Scientist: Which surface does this nanobody cover on its target, a Paenibacillus permuted papain-like amidase of the YaeF/YiiX (C92) family?

Target: MKTKRVTYDEIKGSLQTGDLLFCHGIFTEALQVEAMQGSPWSHIGMVVRLPGFEEPLFWESTTTQTLEDVMEHRIKTGPMLVTLKERIATDVSDGYDALFAFRLLKGERNDGMLAKLKAFIEEVHEASFPSLERMAFELLEGKLLRVQAGFKSFFCSELVAETYMRLGIMDRSMPSNSYRPIDLSDRTDLPLTSGYALADELLTLQDV

Starting binder: EVQLVESGGGLVQAGGSLRLSCVASGITIDDDFMAWYRQPPGNERDWVATIIEKRISYADSVKGRFTVSRDNAKNTLYLQMNSLEPEDTATYYCWDHDYKIWGQGTLVTVSS

Backbone model:
Amino acid sequence: MKTKRVTYDEIKGSLQTGDLLFCHGIFTEALQVEAMQGSPWSHIGMVVRLPGFEEPLFWESTTTQTLEDVMEHRIKTGPMLVTLKERIATDVSDGYDALFAFRLLKGERNDGMLAKLKAFIEEVHEASFPSLERMAFELLEGKLLRVQAGFKSFFCSELVAETYMRLGIMDRSMPSNSYRPIDLSDRTDLPLTSGYALADELLTLQDV
Amino acid sequence: EVQLVESGGGLVQAGGSLRLSCVASGITIDDDFMAWYRQPPGNERDWVATIIEKRISYADSVKGRFTVSRDNAKNTLYLQMNSLEPEDTATYYCWDHDYKIWGQGTLVTVSS
């Protein structure tokens, strides 16, 4: 079945905390991740809805230093919370036709989940992004040895996986550092806890 | 039934050219999100180029040397490879992201 296409304007009103955004070709490390995975998705983050923000936010771990974190009001690397619109606009303006996909999370969102999310964001906001060598090692430890890496650094898909685990959306049968963007995509059968499911990918094309 | 079949690989001397074809059957690829990847011997697959509708992107290592095109009448994706270098030696794969299918691959060997 052919993947459905939507624009950001068409979908932005439907976005809820826990929805995923996949990105293609954002930066040079992203291209290496794609080559390692055999997938077009080089980066991933999670949609966040917070009181006090009318626009959707984006929870991600990255090395780019182009956007200000909306909670800390500074430019940083590692785990950060930015406006989703600005993340998408920044990637498009870098001179590439940036390609994205959403996976909408089906399941209950409640105040308990929001409280857990806020607590986790506070816990890891000072974490860093690992080097390429460290990322490869942590992925190997997770997938082959089932060893959980520490929470002083996060690569993109590790952050999303750990967030899902902290929110109760995904169990800890595998450590969070075992997940790559492809493992969270609709290419794989990702097991979620009862009451949660990820919809098929919706491709999003954005013009500059 | 639904498949992508790459062809056009072979042995070529450095500085030479090859054109790879990816013929689709059982699906129509007109505006599909498709990509070329390559897997050097003993290494992981590397992204080479992406096409969606008429938008094309290239990896830095091939930009200016490789060109992607799509012929809808022949239901075929092409990769024109010019100024080949020994580092371009790899098995080249066609990927259709809309249908989540790989081709079988075609081997390109560039000798000095």
């Amino acid at each position: 079945m052919k993947t459905k296409r939507v624009t950001y304007d068409e979908i932005k009103g439907s976005l809820q905390t826990g929805d995923l955004l996949f990105c293609h070709g954002i930066f040079t490390e992203a291209l290496q991740v794609e080559a390692m995975q055999g997938s077009p998705w080089s980066h991933i983050g999670m949609v966040v809805r917070l009181p006090g923000f009318e626009e959707p936010l984006f929870w991600e771990s990255t090395t780019t230093q182009t956007l200000e974190d909306v909670m800390e009001h500074r430019i940083k690397t590692g785990p950060m919370l930015v406006t989703l619109k600005e993340r998408i606009a920044t990637d498009v303006s870098d001179g590439y036709d940036a390609l994205f996909a959403f996976r909408l999370l089906k399941g209950e969102r409640n105040d308990g989940m929001l409280a857990k999310l806020k607590a986790f964001i506070e816990e890891v906001h000072e974490a860093s992004f690992p080097s390429l060598e460290r990322m490869a090692f942590e992925l190997l430890e997770g997938k082959l040895l089932r060893v959980q890496a520490g929470f002083k650094s996060f690569f993109c898909s590790e952050l999303v996986a750990e967030t899902y685990m902290r929110l109760g959306i995904m169990d800890r049968s595998m450590p969070s550092n075992s997940y790559r963007p492809i493992d969270l995509s609709d290419r794989t059968d990702l097991p979620l806890t009862s009451g949660y499911a990820l919809a098929d990918e919706l491709l999003t094309l954005q013009d500059v | 039934e639904v498949q992508l079949v790459e062809s056009g690989g072979g042995l070529v001397q450095a500085g030479g050219s090859l054109r790879l074809s990816c013929v689709a059957s059982g699906i129509t690829i007109d505006d599909d999100f498709m990509a070329w990847y390559r897997q050097p011997p003993g290494n992981e697959r590397d992204w080479v180029a992406t096409i969606i509708e008429k938008r094309i992107s290239y990896a830095d290592s091939v930009k200016g040397r490789f060109t992607v095109s799509r012929d809808n009448a022949k239901n075929t994706l092409y990769l024109q490879m010019n100024s080949l270098e020994p580092e371009d030696t790899a098995t080249y794969y066609c990927w259709d992201h809309d249908y989540k299918i790989w081709g079988q691959g075609t081997l390109v060997t560039v000798s000095s």

Colleague: It covers the target's charged N-terminal stretch, including Lys2 and Arg5, a nonpolar patch of Pro40, Trp41, Leu99, Leu203 and Leu205, and polar neighbours such as His24, Asp186 and Arg187. Numbering is sequential along each chain, without an antibody scheme. All structures and binding effects here are computed, not measured.

Scientist: Is the binder mutation p.Thr28Asp tolerated without loss of affinity?

Colleague: Yes, predicted affinity is about unchanged. Neither side chain makes a steady target contact from this CDR1 position. The starting design remains our baseline, the best so far.

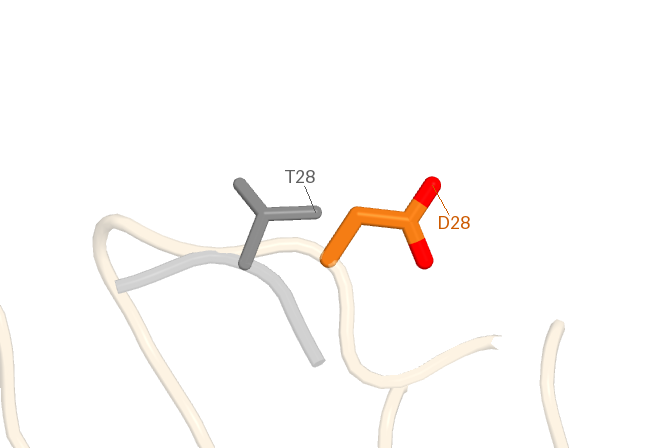
The p.Thr28Asp site has no target residue close enough to draw; close-ups show old side chains gray, new ones orange and target residues blue. In every panel, a dashed line is a polar contact in that particular model; the text counts only contacts that most of the models share.

Scientist: What happens to affinity with p.Phe33Tyr?

Colleague: It is predicted to fall. In CDR1, Phe33 rests against target Pro40, Trp41, Leu99 and Leu203. A hydroxyl may be awkward in such nonpolar surroundings, but the variant has no reliable pose to examine.

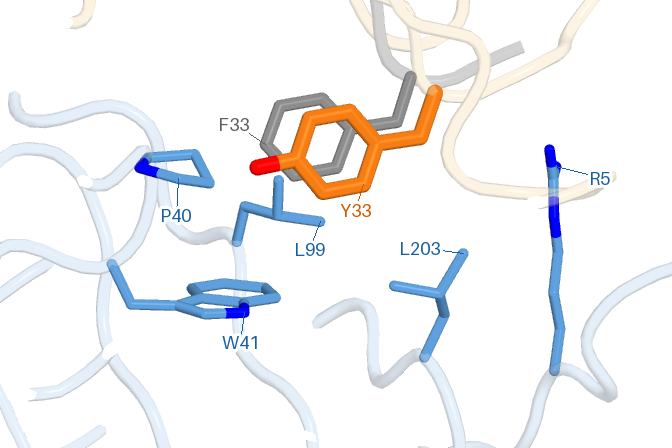
Binder p.Phe33Tyr beside target Pro40, Trp41, Leu99 and Leu203.

Scientist: Should p.Thr50Ile bind worse than the baseline?

Colleague: No, it is predicted to bind better and becomes the baseline. This CDR2 position trades a hydrogen bond to target His24 for packing against His24 and Pro40, suggesting that nonpolar bulk suits those rings. Binder Tyr37 also gains a hydrogen bond to target Arg187.

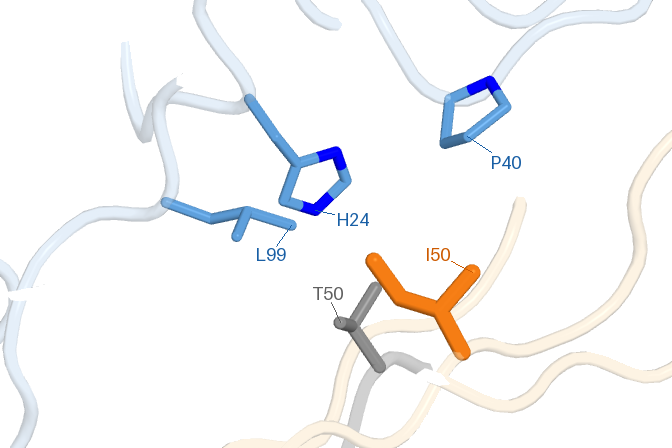
Binder p.Thr50Ile beside target His24, Pro40 and Leu99.

Scientist: Is p.Phe33Tyr + p.Trp95Asp tolerated?

Colleague: Yes, modelled affinity is similar, so the baseline stays. Tyr33 keeps target Leu203 but loses Trp41 and Leu99. In CDR3, Asp95 forms a salt bridge with target Arg187, where tryptophan packed. That could offset a cost from tyrosine, though Asp95 is not tested alone.

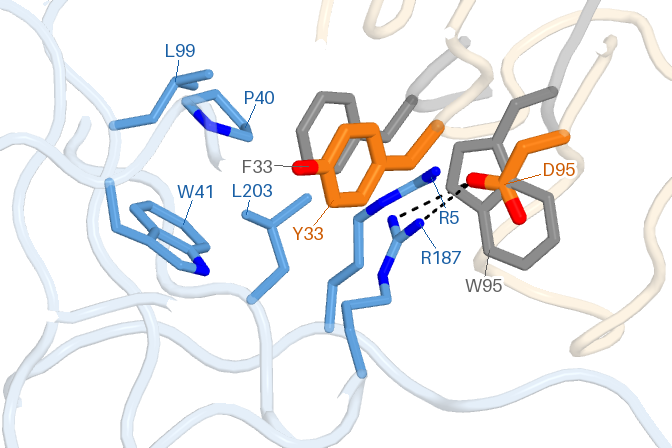
Binder p.Phe33Tyr + p.Trp95Asp with target Trp41, Leu99, Arg187 and Leu203.

Scientist: What does p.Arg55Leu do to affinity?

Colleague: Predicted affinity rises, and we carry Leu55 forward. In CDR2, arginine lies against target Asp97 and hydrogen-bonds to the backbone of target Ala98. Leucine keeps only the Asp97 contact, so the contacts don't explain the gain.

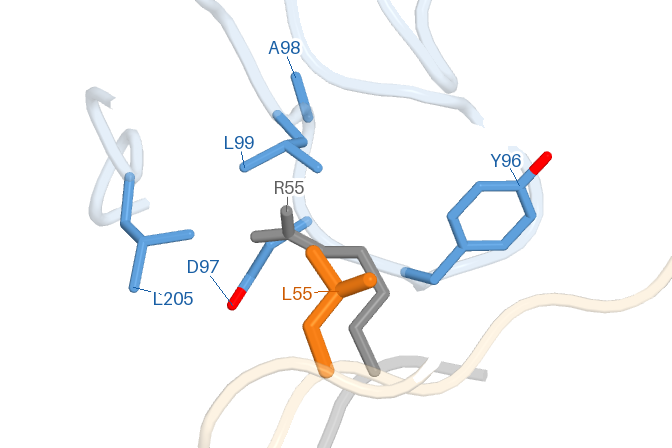
Binder p.Arg55Leu beside target Asp97, Ala98 and Leu99.

Scientist: Should p.Asp32Ser + p.Ile52Pro bind worse?

Colleague: Yes, far worse in the prediction, with no dependable pose. Asp32 has a salt bridge to target Lys2, and Ile52 sits against target Leu99 and Leu205. Serine removes the charge and proline may distort CDR2; either could be responsible.

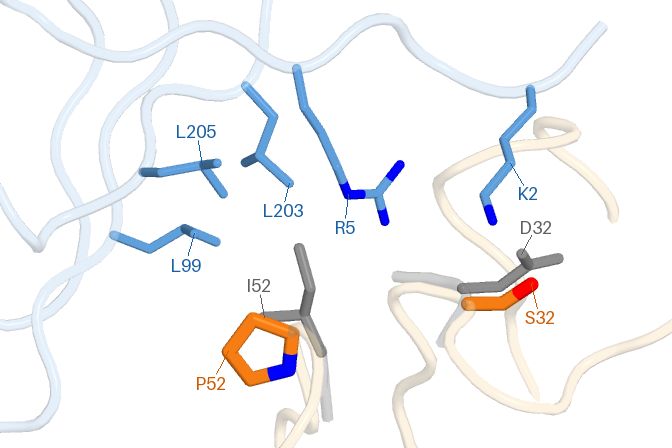
Binder p.Asp32Ser + p.Ile52Pro with target Lys2, Leu99 and Leu205.

Scientist: Can the binder take p.Phe33Gly + p.Leu55Arg without losing affinity?

Colleague: No, the computed loss is large. Gly33 only grazes target Arg5 and Leu203, while Arg55 regains its bond to target Ala98 and touches Leu99. Arginine is already the less favored choice there, and removing the Phe33 ring probably adds to the cost.

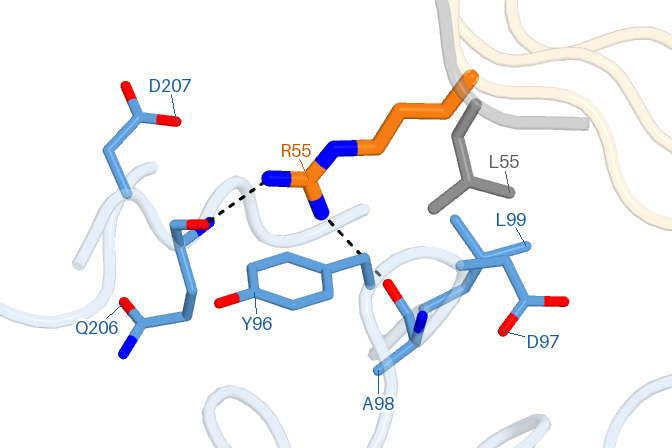
The p.Leu55Arg mutation beside target Asp97, Ala98 and Leu99.

Scientist: What happens with p.Asp31Gln + p.Tyr99Asn?

Colleague: Predicted affinity rises, and both mutations join the baseline. Binder position 31 keeps its backbone hydrogen bond to target Arg5, and binder position 99, in CDR3, still touches target Lys2. Binder Thr28 gains a backbone hydrogen bond to Lys2, while binder Asp98 and Lys100 loosen their contact with target Thr3. Neither mutation can be credited alone.

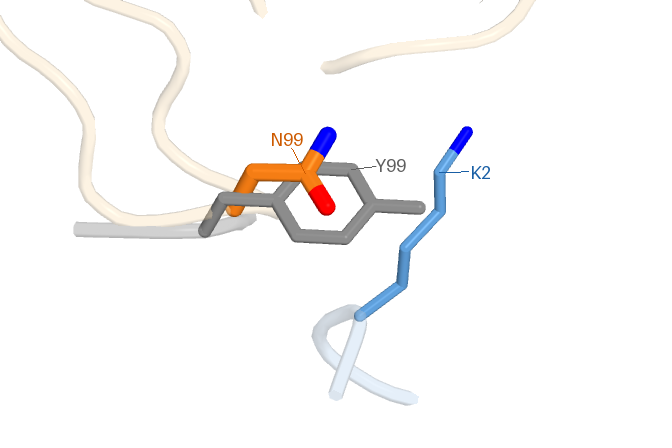
The p.Tyr99Asn mutation beside target Lys2.

Scientist: Would p.Asp98Thr bind worse than this baseline?

Colleague: Yes, it is predicted to be far worse. Asp98, in CDR3, touches target Lys2, pairs backbones with Thr3 and forms a salt bridge with Arg5. Threonine contacts target Met1 and hydrogen-bonds to Thr3, but the bridge disappears, as does the one from binder Asp32 to target Lys2. The negative charge seems to anchor this basic stretch.

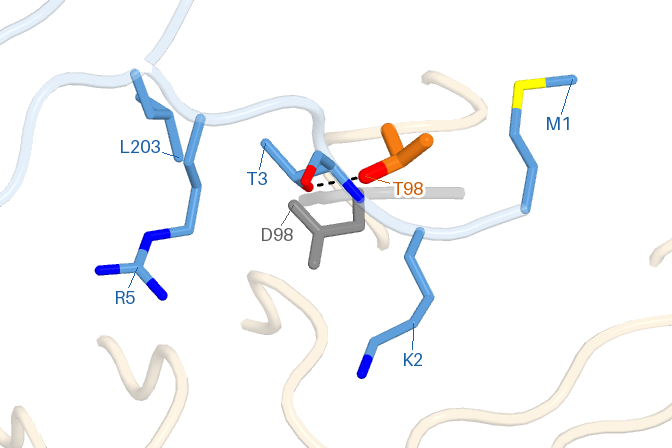
Binder p.Asp98Thr with target Met1, Lys2, Thr3 and Arg5.

Scientist: Is p.Asp30Ser tolerated?

Colleague: Yes, with computed affinity about unchanged, so the baseline stands. Neither residue engages the target steadily from this CDR1 position, which probably makes the charge dispensable.

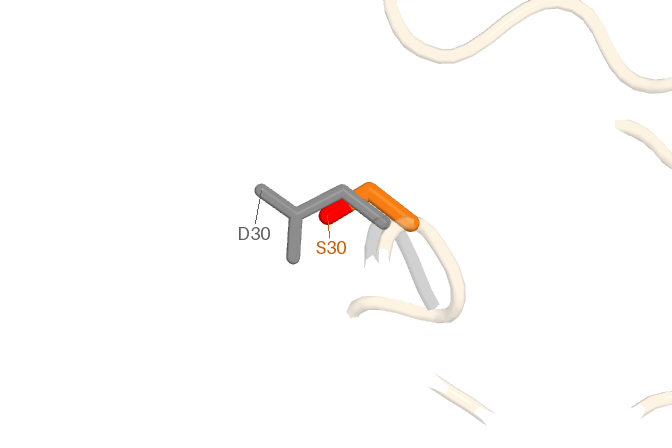
The p.Asp30Ser site, with no target residue near enough to show.

Scientist: How does affinity respond to p.Ile50Thr + p.Ile56Thr?

Colleague: It falls sharply in the prediction, and no pose is trustworthy. Ile50's fit against target His24 and Pro40 is presumably lost. Ile56 has no lasting target contact but might support CDR2, so the blame cannot be divided.

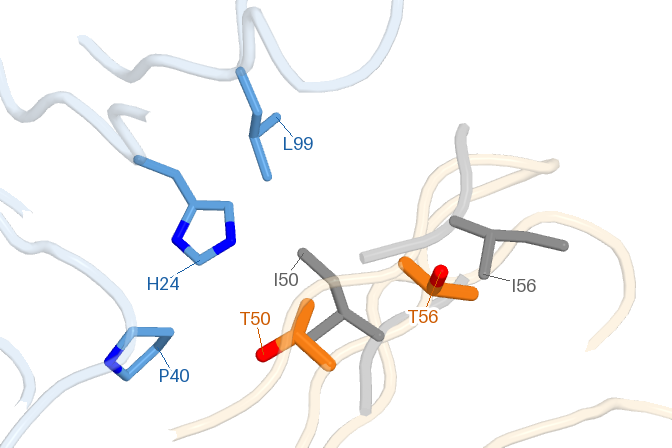
Binder p.Ile50Thr + p.Ile56Thr with target His24, Pro40 and Leu99.

Scientist: Should p.Ile50Lys bind worse?

Colleague: Yes, it is predicted to be far worse, without a credible pose. A long, charged side chain probably fits poorly where isoleucine nestles against target His24 and Pro40.

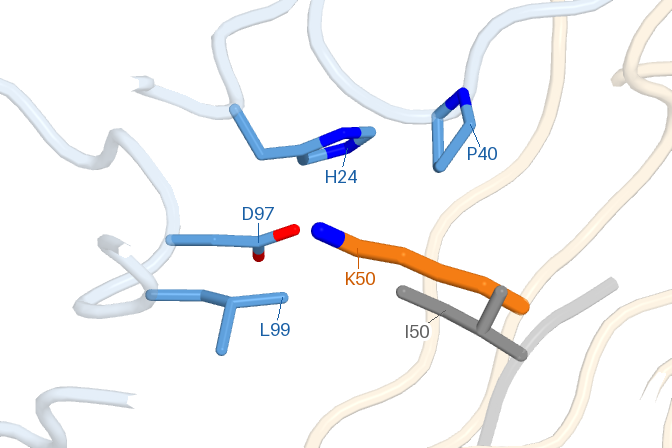
Binder p.Ile50Lys beside target His24, Pro40, Asp97 and Leu99.

Scientist: Does p.Thr28Ala preserve affinity?

Colleague: Yes, predicted affinity is much the same, and the baseline stays. The hydrogen bond to target Lys2 uses the binder's backbone, which alanine supplies equally well.

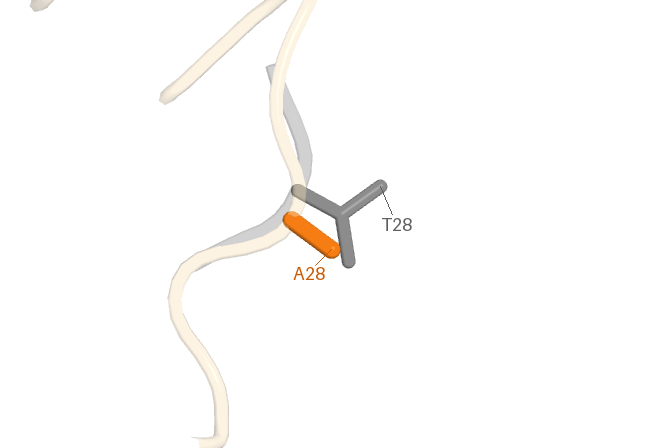
The p.Thr28Ala site, with no target residue in drawing range.

Scientist: What happens with p.Thr28Asp + p.Asp30Ser?

Colleague: Modelled affinity holds steady, as with each mutation separately, so neither is kept. Asp28 retains the backbone bond to target Lys2 without forming a salt bridge, and Ser30 finds no steady partner.

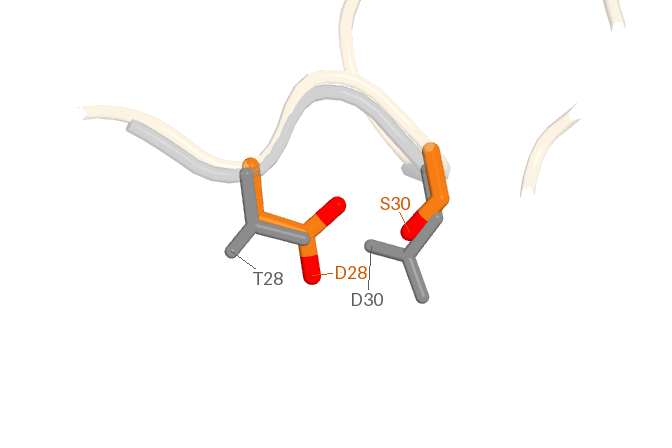
The p.Thr28Asp + p.Asp30Ser sites, with no target residue close enough to draw.

Scientist: Is p.Ile52Val + p.Leu55Lys likely to bind worse?

Colleague: Yes, it is predicted to be worse. Val52 still meets target Leu99 and Leu205. Lys55 keeps target Asp97, adds Leu99 and hydrogen-bonds to the backbones of Ala98 and Gln206. More contacts need not help: valine may fill less space, or lysine may pay for shedding water.

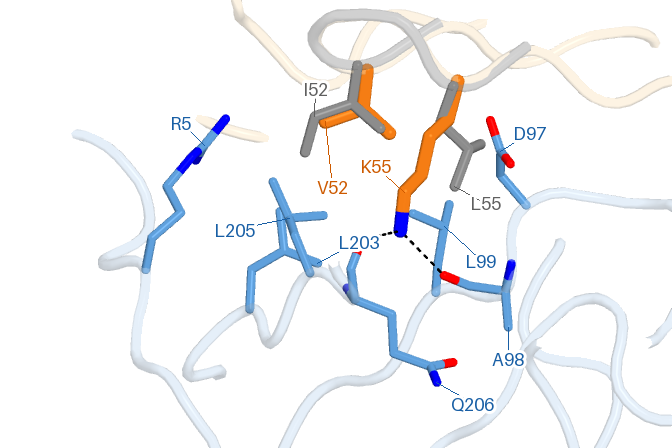
Binder p.Ile52Val + p.Leu55Lys with target Asp97, Ala98, Leu99, Leu205 and Gln206.

Scientist: Is p.Leu55Ile + p.Asn99Asp tolerated?

Colleague: No, predicted affinity drops. Ile55 still touches target Asp97, and Asp99 even adds a salt bridge to target Lys2. These contacts don't account for the loss, and neither mutation is isolated.

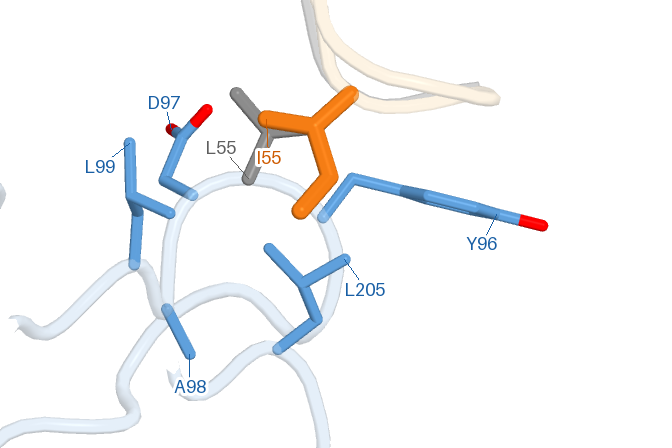
The p.Leu55Ile mutation beside target Asp97, Ala98 and Leu99.

Scientist: Which design is best overall?

Colleague: The one carrying p.Asp31Gln + p.Thr50Ile + p.Arg55Leu + p.Tyr99Asn. It is predicted to bind far better than the start, with a confidently modelled interface.

Final binder: EVQLVESGGGLVQAGGSLRLSCVASGITIDQDFMAWYRQPPGNERDWVAIIIEKLISYADSVKGRFTVSRDNAKNTLYLQMNSLEPEDTATYYCWDHDNKIWGQGTLVTVSS

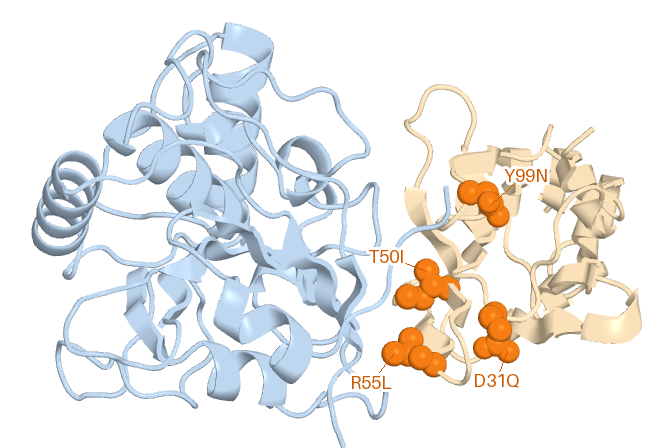
The final complex, with the target pale blue, the binder pale orange and side chains that differ from the start as orange spheres.

Scientist: So what does this target want from a binder?

Colleague: The predictions favor a nonpolar core: binder Phe33 against target Trp41, Leu99 and Leu203, binder Ile50 against target His24 and Pro40, and binder Ile52 against target Leu99 and Leu205. Leucine is preferred to arginine at binder position 55.

They also favor acids facing the target's basic N-terminus, most clearly binder Asp98 opposite Arg5, and probably binder Asp32 opposite Lys2. Binder Gln31 and Asn99 help as a pair, while binder positions 28 and 30 accept the substitutions tried.

They argue against lysine or threonine at binder position 50, replacing Asp98 with threonine and, less certainly, shrinking Phe33 or putting proline at 52. An extra hydrogen bond or salt bridge is not, by itself, a reason to expect tighter binding.